# A minibinder against the endoribonuclease YbeY

The target is the endoribonuclease YbeY from the Parcubacteria group. Its site comprises strands bearing charged side chains, a partly hydrophobic helix and a proline-rich loop. The 92-residue binder meets it mainly through helices 1 and 4.

Target sequence: MIRVIVRSKYRKYEKLEKEVRKAARAALGFLGKDNVSVEVNLVGNGEIKNLNRKFRKKNKVANVLSFSEPTGFPHPESRLCLLGEIYLAPDRVRAEGEELGRLAVHGVLHLLGFSHSREGDKMKMEKLEEKING

Starting binder: MKKLKLSEEEKKKYVDFLIEKIEIKAEALSGELQKEAKKLVKELEKNKDNLTEEVIEKLAEKVEKIKEKYKNVKESDLREFDYAIEVLKRIA

Predicted starting complex, target first:
Amino acid sequence: MIRVIVRSKYRKYEKLEKEVRKAARAALGFLGKDNVSVEVNLVGNGEIKNLNRKFRKKNKVANVLSFSEPTGFPHPESRLCLLGEIYLAPDRVRAEGEELGRLAVHGVLHLLGFSHSREGDKMKMEKLEEKING
Amino acid sequence: MKKLKLSEEEKKKYVDFLIEKIEIKAEALSGELQKEAKKLVKELEKNKDNLTEEVIEKLAEKVEKIKEKYKNVKESDLREFDYAIEVLKRIA
Repeated sequence: MIRVIVRSKYRKYEKLEKEVRKAARAALGFLGKDNVSVEVNLVGNGEIKNLNRKFRKKNKVANVLSFSEPTGFPHPESRLCLLGEIYLAPDRVRAEGEELGRLAVHGVLHLLGFSHSREGDKMKMEKLEEKING
Repeated sequence: MKKLKLSEEEKKKYVDFLIEKIEIKAEALSGELQKEAKKLVKELEKNKDNLTEEVIEKLAEKVEKIKEKYKNVKESDLREFDYAIEVLKRIA
């Protein structure tokens, strides 16, 4: 089972939840994940800036932030492994000319350990995103 | 539910992550619910080195009261706090 929970901080984002859920579920399915869950939160520019500053020590608005659970973290009663949480800022994504679904896929890849900052990972991640989105 | 056999270092690691996790959730809330959720986070941080069964039970009661107070607000995401309480019971 793959569970994707999408939540919106503001009512104006609720219409985006289906697109985000579909994209994140497709990425997990493409990568052969099973018995997992992911939470995706749609927030404003202010909220994602505050999260980025407080938990990543950067004072900038980001398109997407991901927070993974540490290895071995105990789970009460759940049979699904929570991979972590993704935060998307739809207004920022749109202002930069990006697609929200593509950033949702990007967030899933980050939760799974793919990163732009490691040598070689950027190209691998882009190829995976092309396959998932394409 | 069985308690986990963890080293003191492992317990601290998981408690610190739990605090961070619920703090992130509280930051994403809004209005009076956010303020009350942040108070819960601060109380957990204050007691993180002395998490007795009594402290955990008091925190659980506060979570339930907030859930009842805000059950009609569209965004009520205190399930992460329930989750944290359950994990704390296993590792404390």

All structures and binding effects here are computed, not measured. Each design mutates the parent, meaning the best binder so far. Residues belong to the binder unless identified as the target's.

## The proline-rich loop and the rim

According to the structural model, V87A leaves binding essentially unaffected. On helix 4, V87 rests against target F73 and P76, while alanine reaches neither. That packing appears dispensable, though the parent keeps valine.

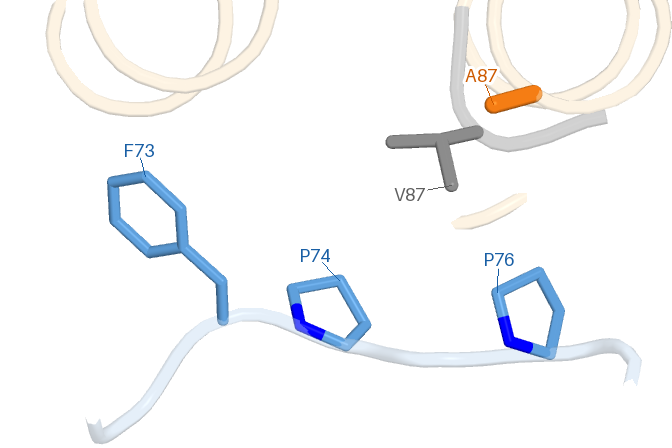
V87A near target F73, P74 and P76, with the old side chain gray, the new one orange and target residues blue. The close-ups each come from a single predicted structure, whose polar contacts are dashed; some don't hold up in repeat predictions, and the text doesn't count them.

The modeled complex suggests that K74Y does not appreciably change binding. This loop lysine pairs with target E14, and tyrosine finds no lasting partner, so the salt bridge probably contributes little.

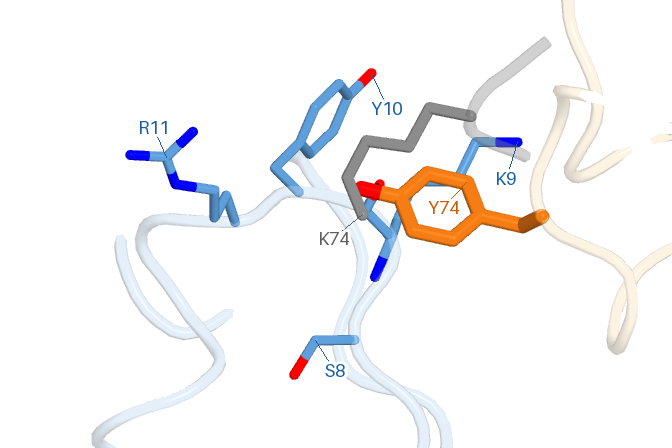
K74Y near target K9, Y10 and R11, with the old binder overlaid on the new pose.

With E23Y/Y83K, predicted binding is flat against the parent. Position 23 on helix 1 trades its salt bridge to target K54 for packing against target L51. Position 83 loses its hold on target F73 through P76, and the pose shifts. Gains and losses may cancel, and neither mutation is kept.

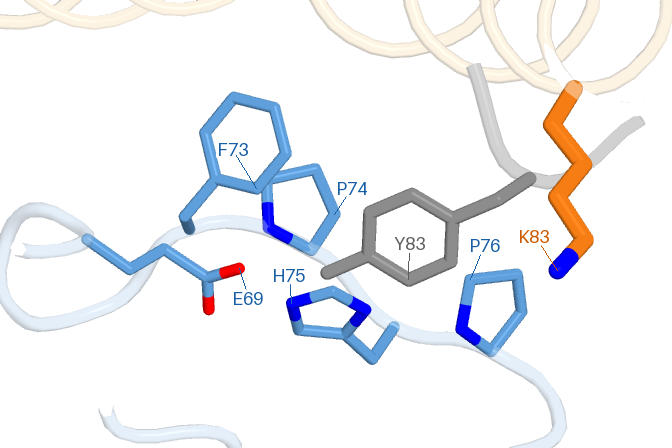
Y83K beside target E69 and F73 through P76.

Modeling suggests that with F17A the binder gains a great deal of affinity, and this becomes the parent. On helix 1, F17 lies against target E69, P70 and F73, whereas alanine touches only the last. Farther along, I24 picks up target L51 and A28 meets target N41. Plausibly the ring, despite its contacts, keeps the helix from seating well.

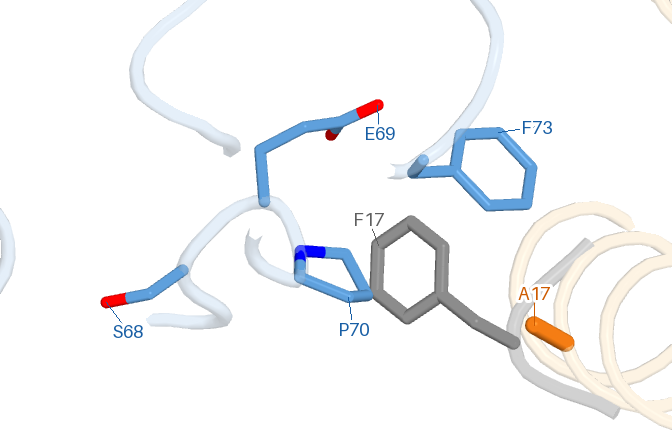
F17A facing target E69, P70 and F73.

## The charged strands and neighboring loops

Relative to the parent, D16E/S30F/E80L is predicted to bind better, and all three mutations carry forward. Position 16 makes no steady contact either way, but loop residue F30 now leans on target K9. E80L removes a negative charge near target E39, and K21 gains contacts with target S68 and E85. New packing and reduced repulsion could both help, but their shares cannot be separated.

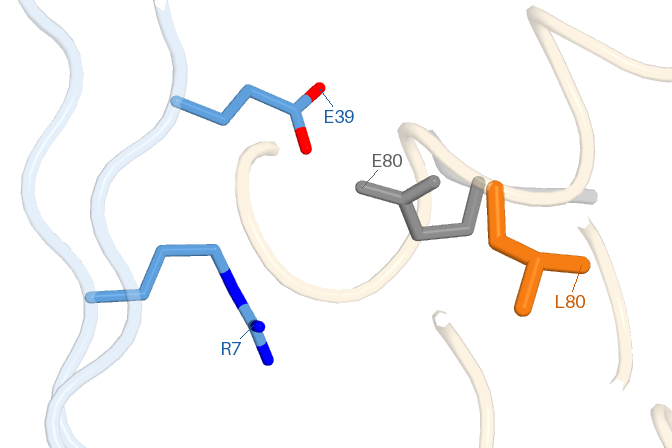
E80L near target R7 and E39.

According to the structural model, K21R/D77L/R90K decreases binding. On helix 1, K21 bridges target E69 and E85 and hydrogen-bonds to the backbone of target F67 and S68. Arginine keeps the bridges but loses the backbone bonds, perhaps because its broader tip fits poorly. L77 also forfeits a salt bridge to target R7, while K90 still touches target P74.

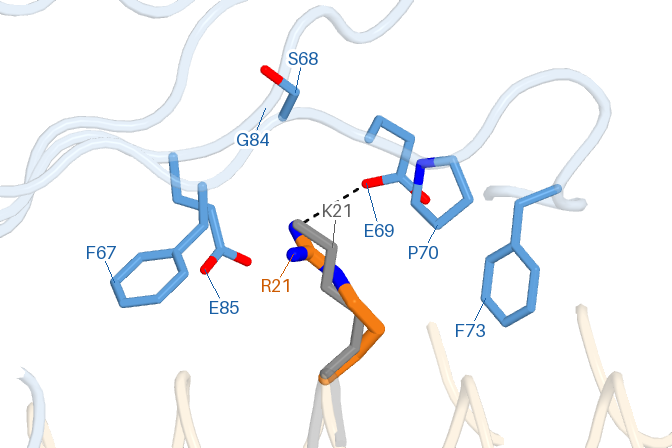
K21R among target F67, S68, E69 and E85.

The modeled complex suggests that E16D/D77E leaves binding about where it is. Position 16 stays out of contact, and the longer E77 on helix 4 preserves the bridge to target R7, adding some packing to no evident benefit.

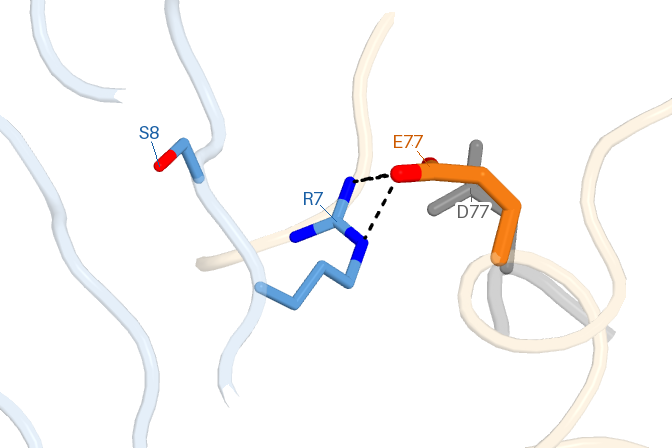
D77E beside target R7 and S8.

For M1L/L29V/R90L, expected binding is level with the parent. Position 1 loses a glancing contact with target E77, and loop position 29 loses its backbone hydrogen bond to target K9. L90 extends its packing from target P74 to H75, which may compensate.

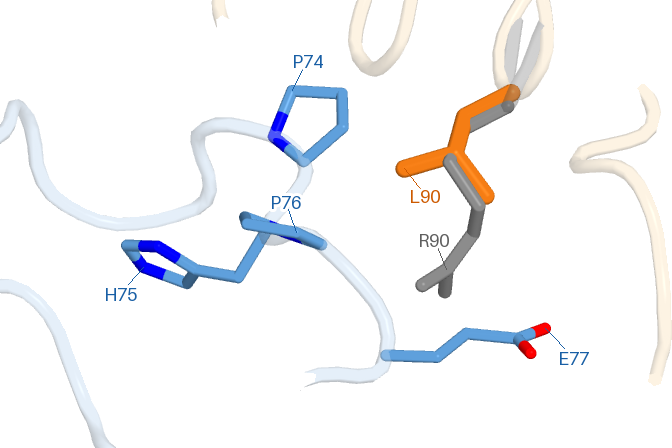
R90L against target P74 through E77.

Modeling suggests that with D77E alone the binder retains its affinity. Either acid reaches target R7, so length seems unimportant here, and the parent keeps aspartate.

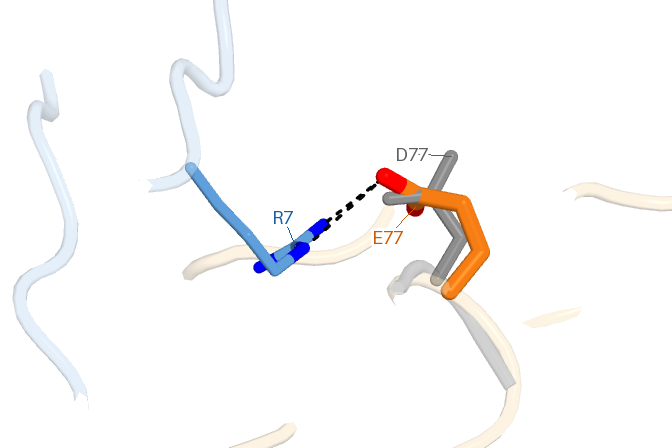
D77E and target R7.

## Helix 1, its following loop and helix 4

Relative to the parent, E27D/L29N/R79L is predicted to bind far worse. Positions 27 and 29 both lose backbone hydrogen bonds to target K9, and the shorter D27 leaves target L51 to pair with target K54. On helix 4, L79 gives up the bridge to target E39 and only grazes target I5. Loosening the end of helix 1 is one plausible cause.

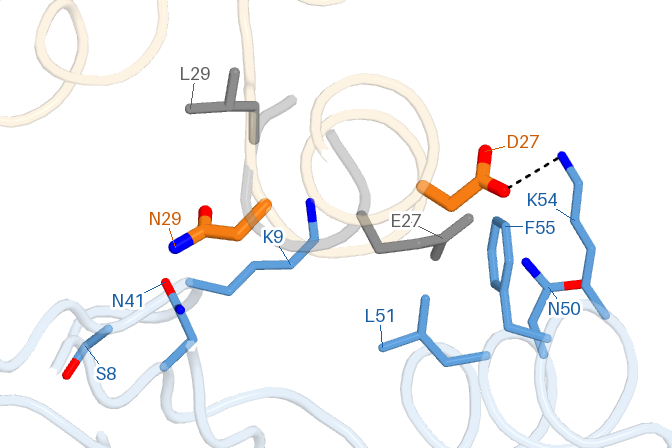
E27D/L29N near target K9, L51 and K54.

According to the structural model, K25R/A28I/E86F decreases binding. I28 adds packing against target V43 and Y87, and F86 covers more of the proline-rich loop. However, R25 approaches the positive target R7, while K21 and L29 lose hydrogen bonds to target S68 and K9, respectively. The added bulk may displace more useful interactions.

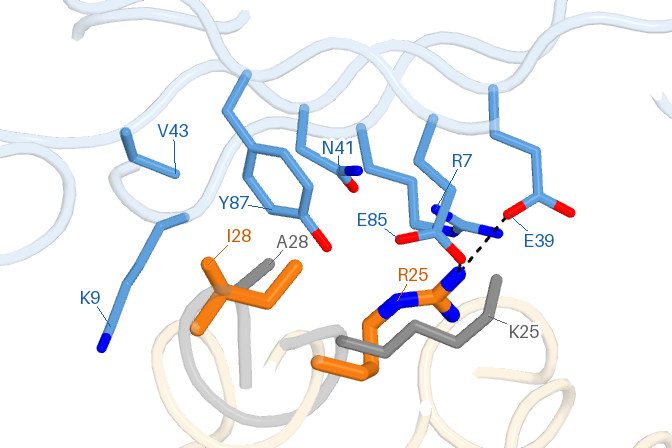
K25R/A28I near target R7, E39, V43 and Y87.

The modeled complex suggests that K21V/E23W/L29D greatly loosens binding. Short, uncharged valine cannot reproduce the salt bridges and hydrogen bonds of K21. W23 exchanges a bridge to target K54 for contact with target F55. D29 pairs with target R7, but both backbone bonds to target K9 disappear. Either lost polar network could explain the drop.

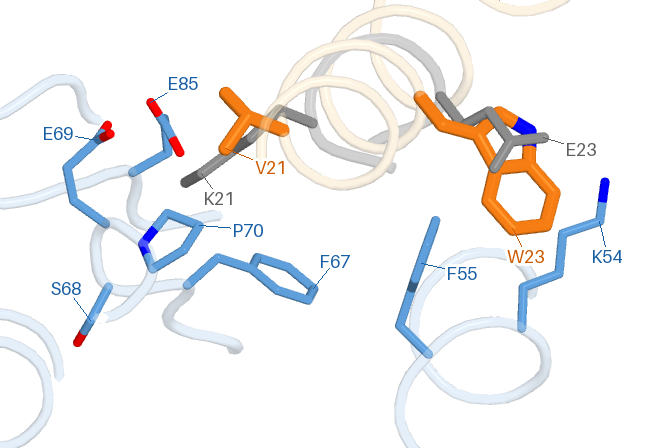
K21V/E23W near target K54, F55, E69 and E85.

With F30E/R79H, predicted binding is sharply down. E30 abandons the packing against target K9 and forms no salt bridge in return. H79 hydrogen-bonds to target R7 and E39 but lacks arginine's ion pair and its contact with target I5. D77 also loses its bridge. The new polar contacts seem poor substitutes, though neither mutation is isolated.

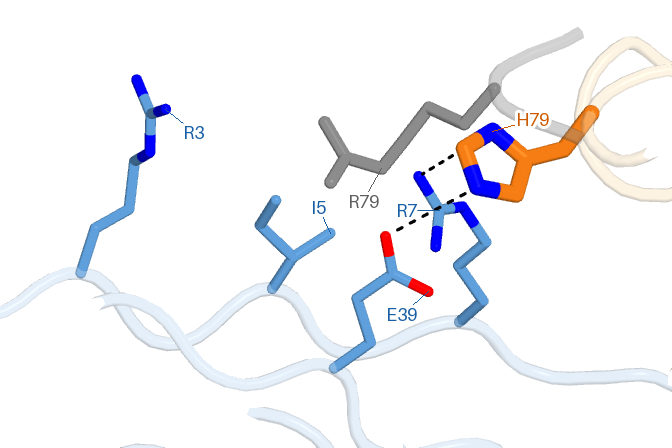
R79H among target R3, I5, R7 and E39.

Modeling suggests that with K25R alone the binder retains its affinity, and the parent stands. Arginine preserves lysine's bridges to target E39 and E85 while approaching target R7. The loss with K25R/A28I/E86F therefore probably involves one or both of the other mutations.

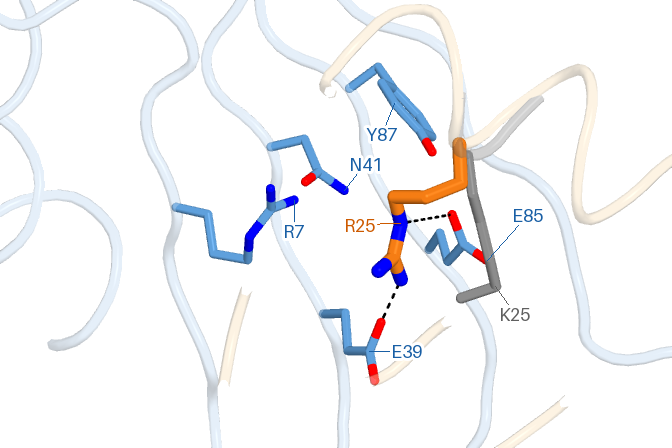
K25R near target R7, E39 and E85.

Relative to the parent, K25R/R79M is predicted to bind better, and both mutations are kept. M79 maintains packing against target I5 and sheds a positive charge near target R3, at the price of the bridge to target E39. R25 now lies against target R7 without salt bridges, and D77 loses its bridge too. Since K25R alone changes little, R79M likely drives the gain, at least alongside R25, perhaps by easing repulsion while preserving packing.

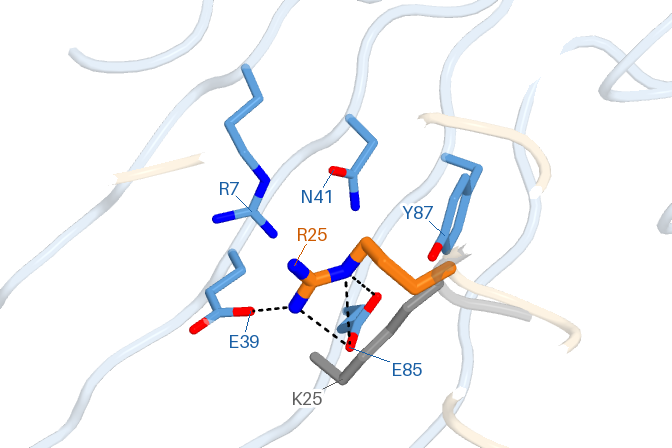
K25R beside target R7, E39, N41, E85 and Y87.

According to the structural model, R25F/E27R/A28N greatly decreases binding. In the parent, these helix 1 positions engage target R7, K9, N41, E47 and L51. The mutant cannot be placed reliably on the target, so there are no new contacts to explain the loss.

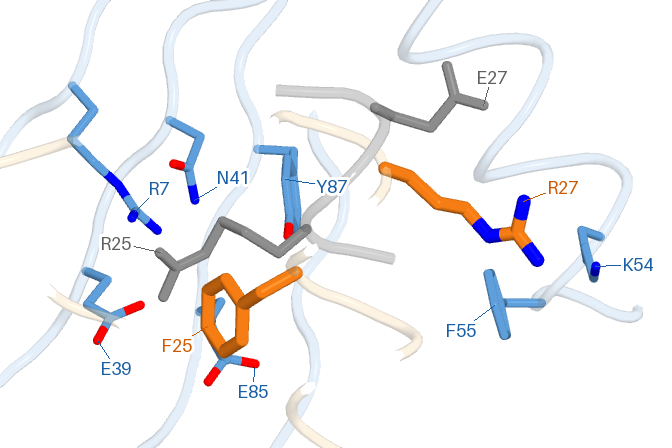
R25F/E27R with target R7, E39, K54 and F55.

## The whole interface

The best design carries D16E/F17A/K25R/S30F/R79M/E80L. Its interface is confidently modeled, and it is predicted to bind far better than the starting binder.

Final binder: MKKLKLSEEEKKKYVEALIEKIEIRAEALFGELQKEAKKLVKELEKNKDNLTEEVIEKLAEKVEKIKEKYKNVKESDLMLFDYAIEVLKRIA

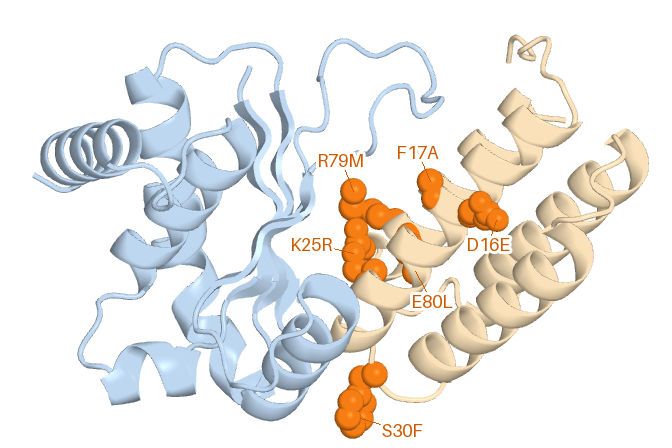
The final complex, with the target pale blue, the binder pale orange and side chains that differ from the start as orange spheres.

On helix 1, the predictions favor a small residue at 17, the clearest single result, and lysine at 21 between target E69 and E85. Hydrophobic I24 covers target L51, F55, F67 and Y87, and aromatic Y14 lies on the proline-rich loop, although neither is tested by mutation. Combined mutations suggest keeping E27, a small A28, L29 and an aromatic 30, which preserves the backbone bonds and packing at target K9.

On helix 4, facing the mixed charges of the target's strands, the favored designs have uncharged, hydrophobic side chains: methionine at 79 and leucine at 80. Positions 74 and 87 appear tolerant, and either acid serves at 77. The predictions argue against bulk at 17, against combinations that replace K21 or rework the end of helix 1, and against assuming that more contacts mean tighter binding.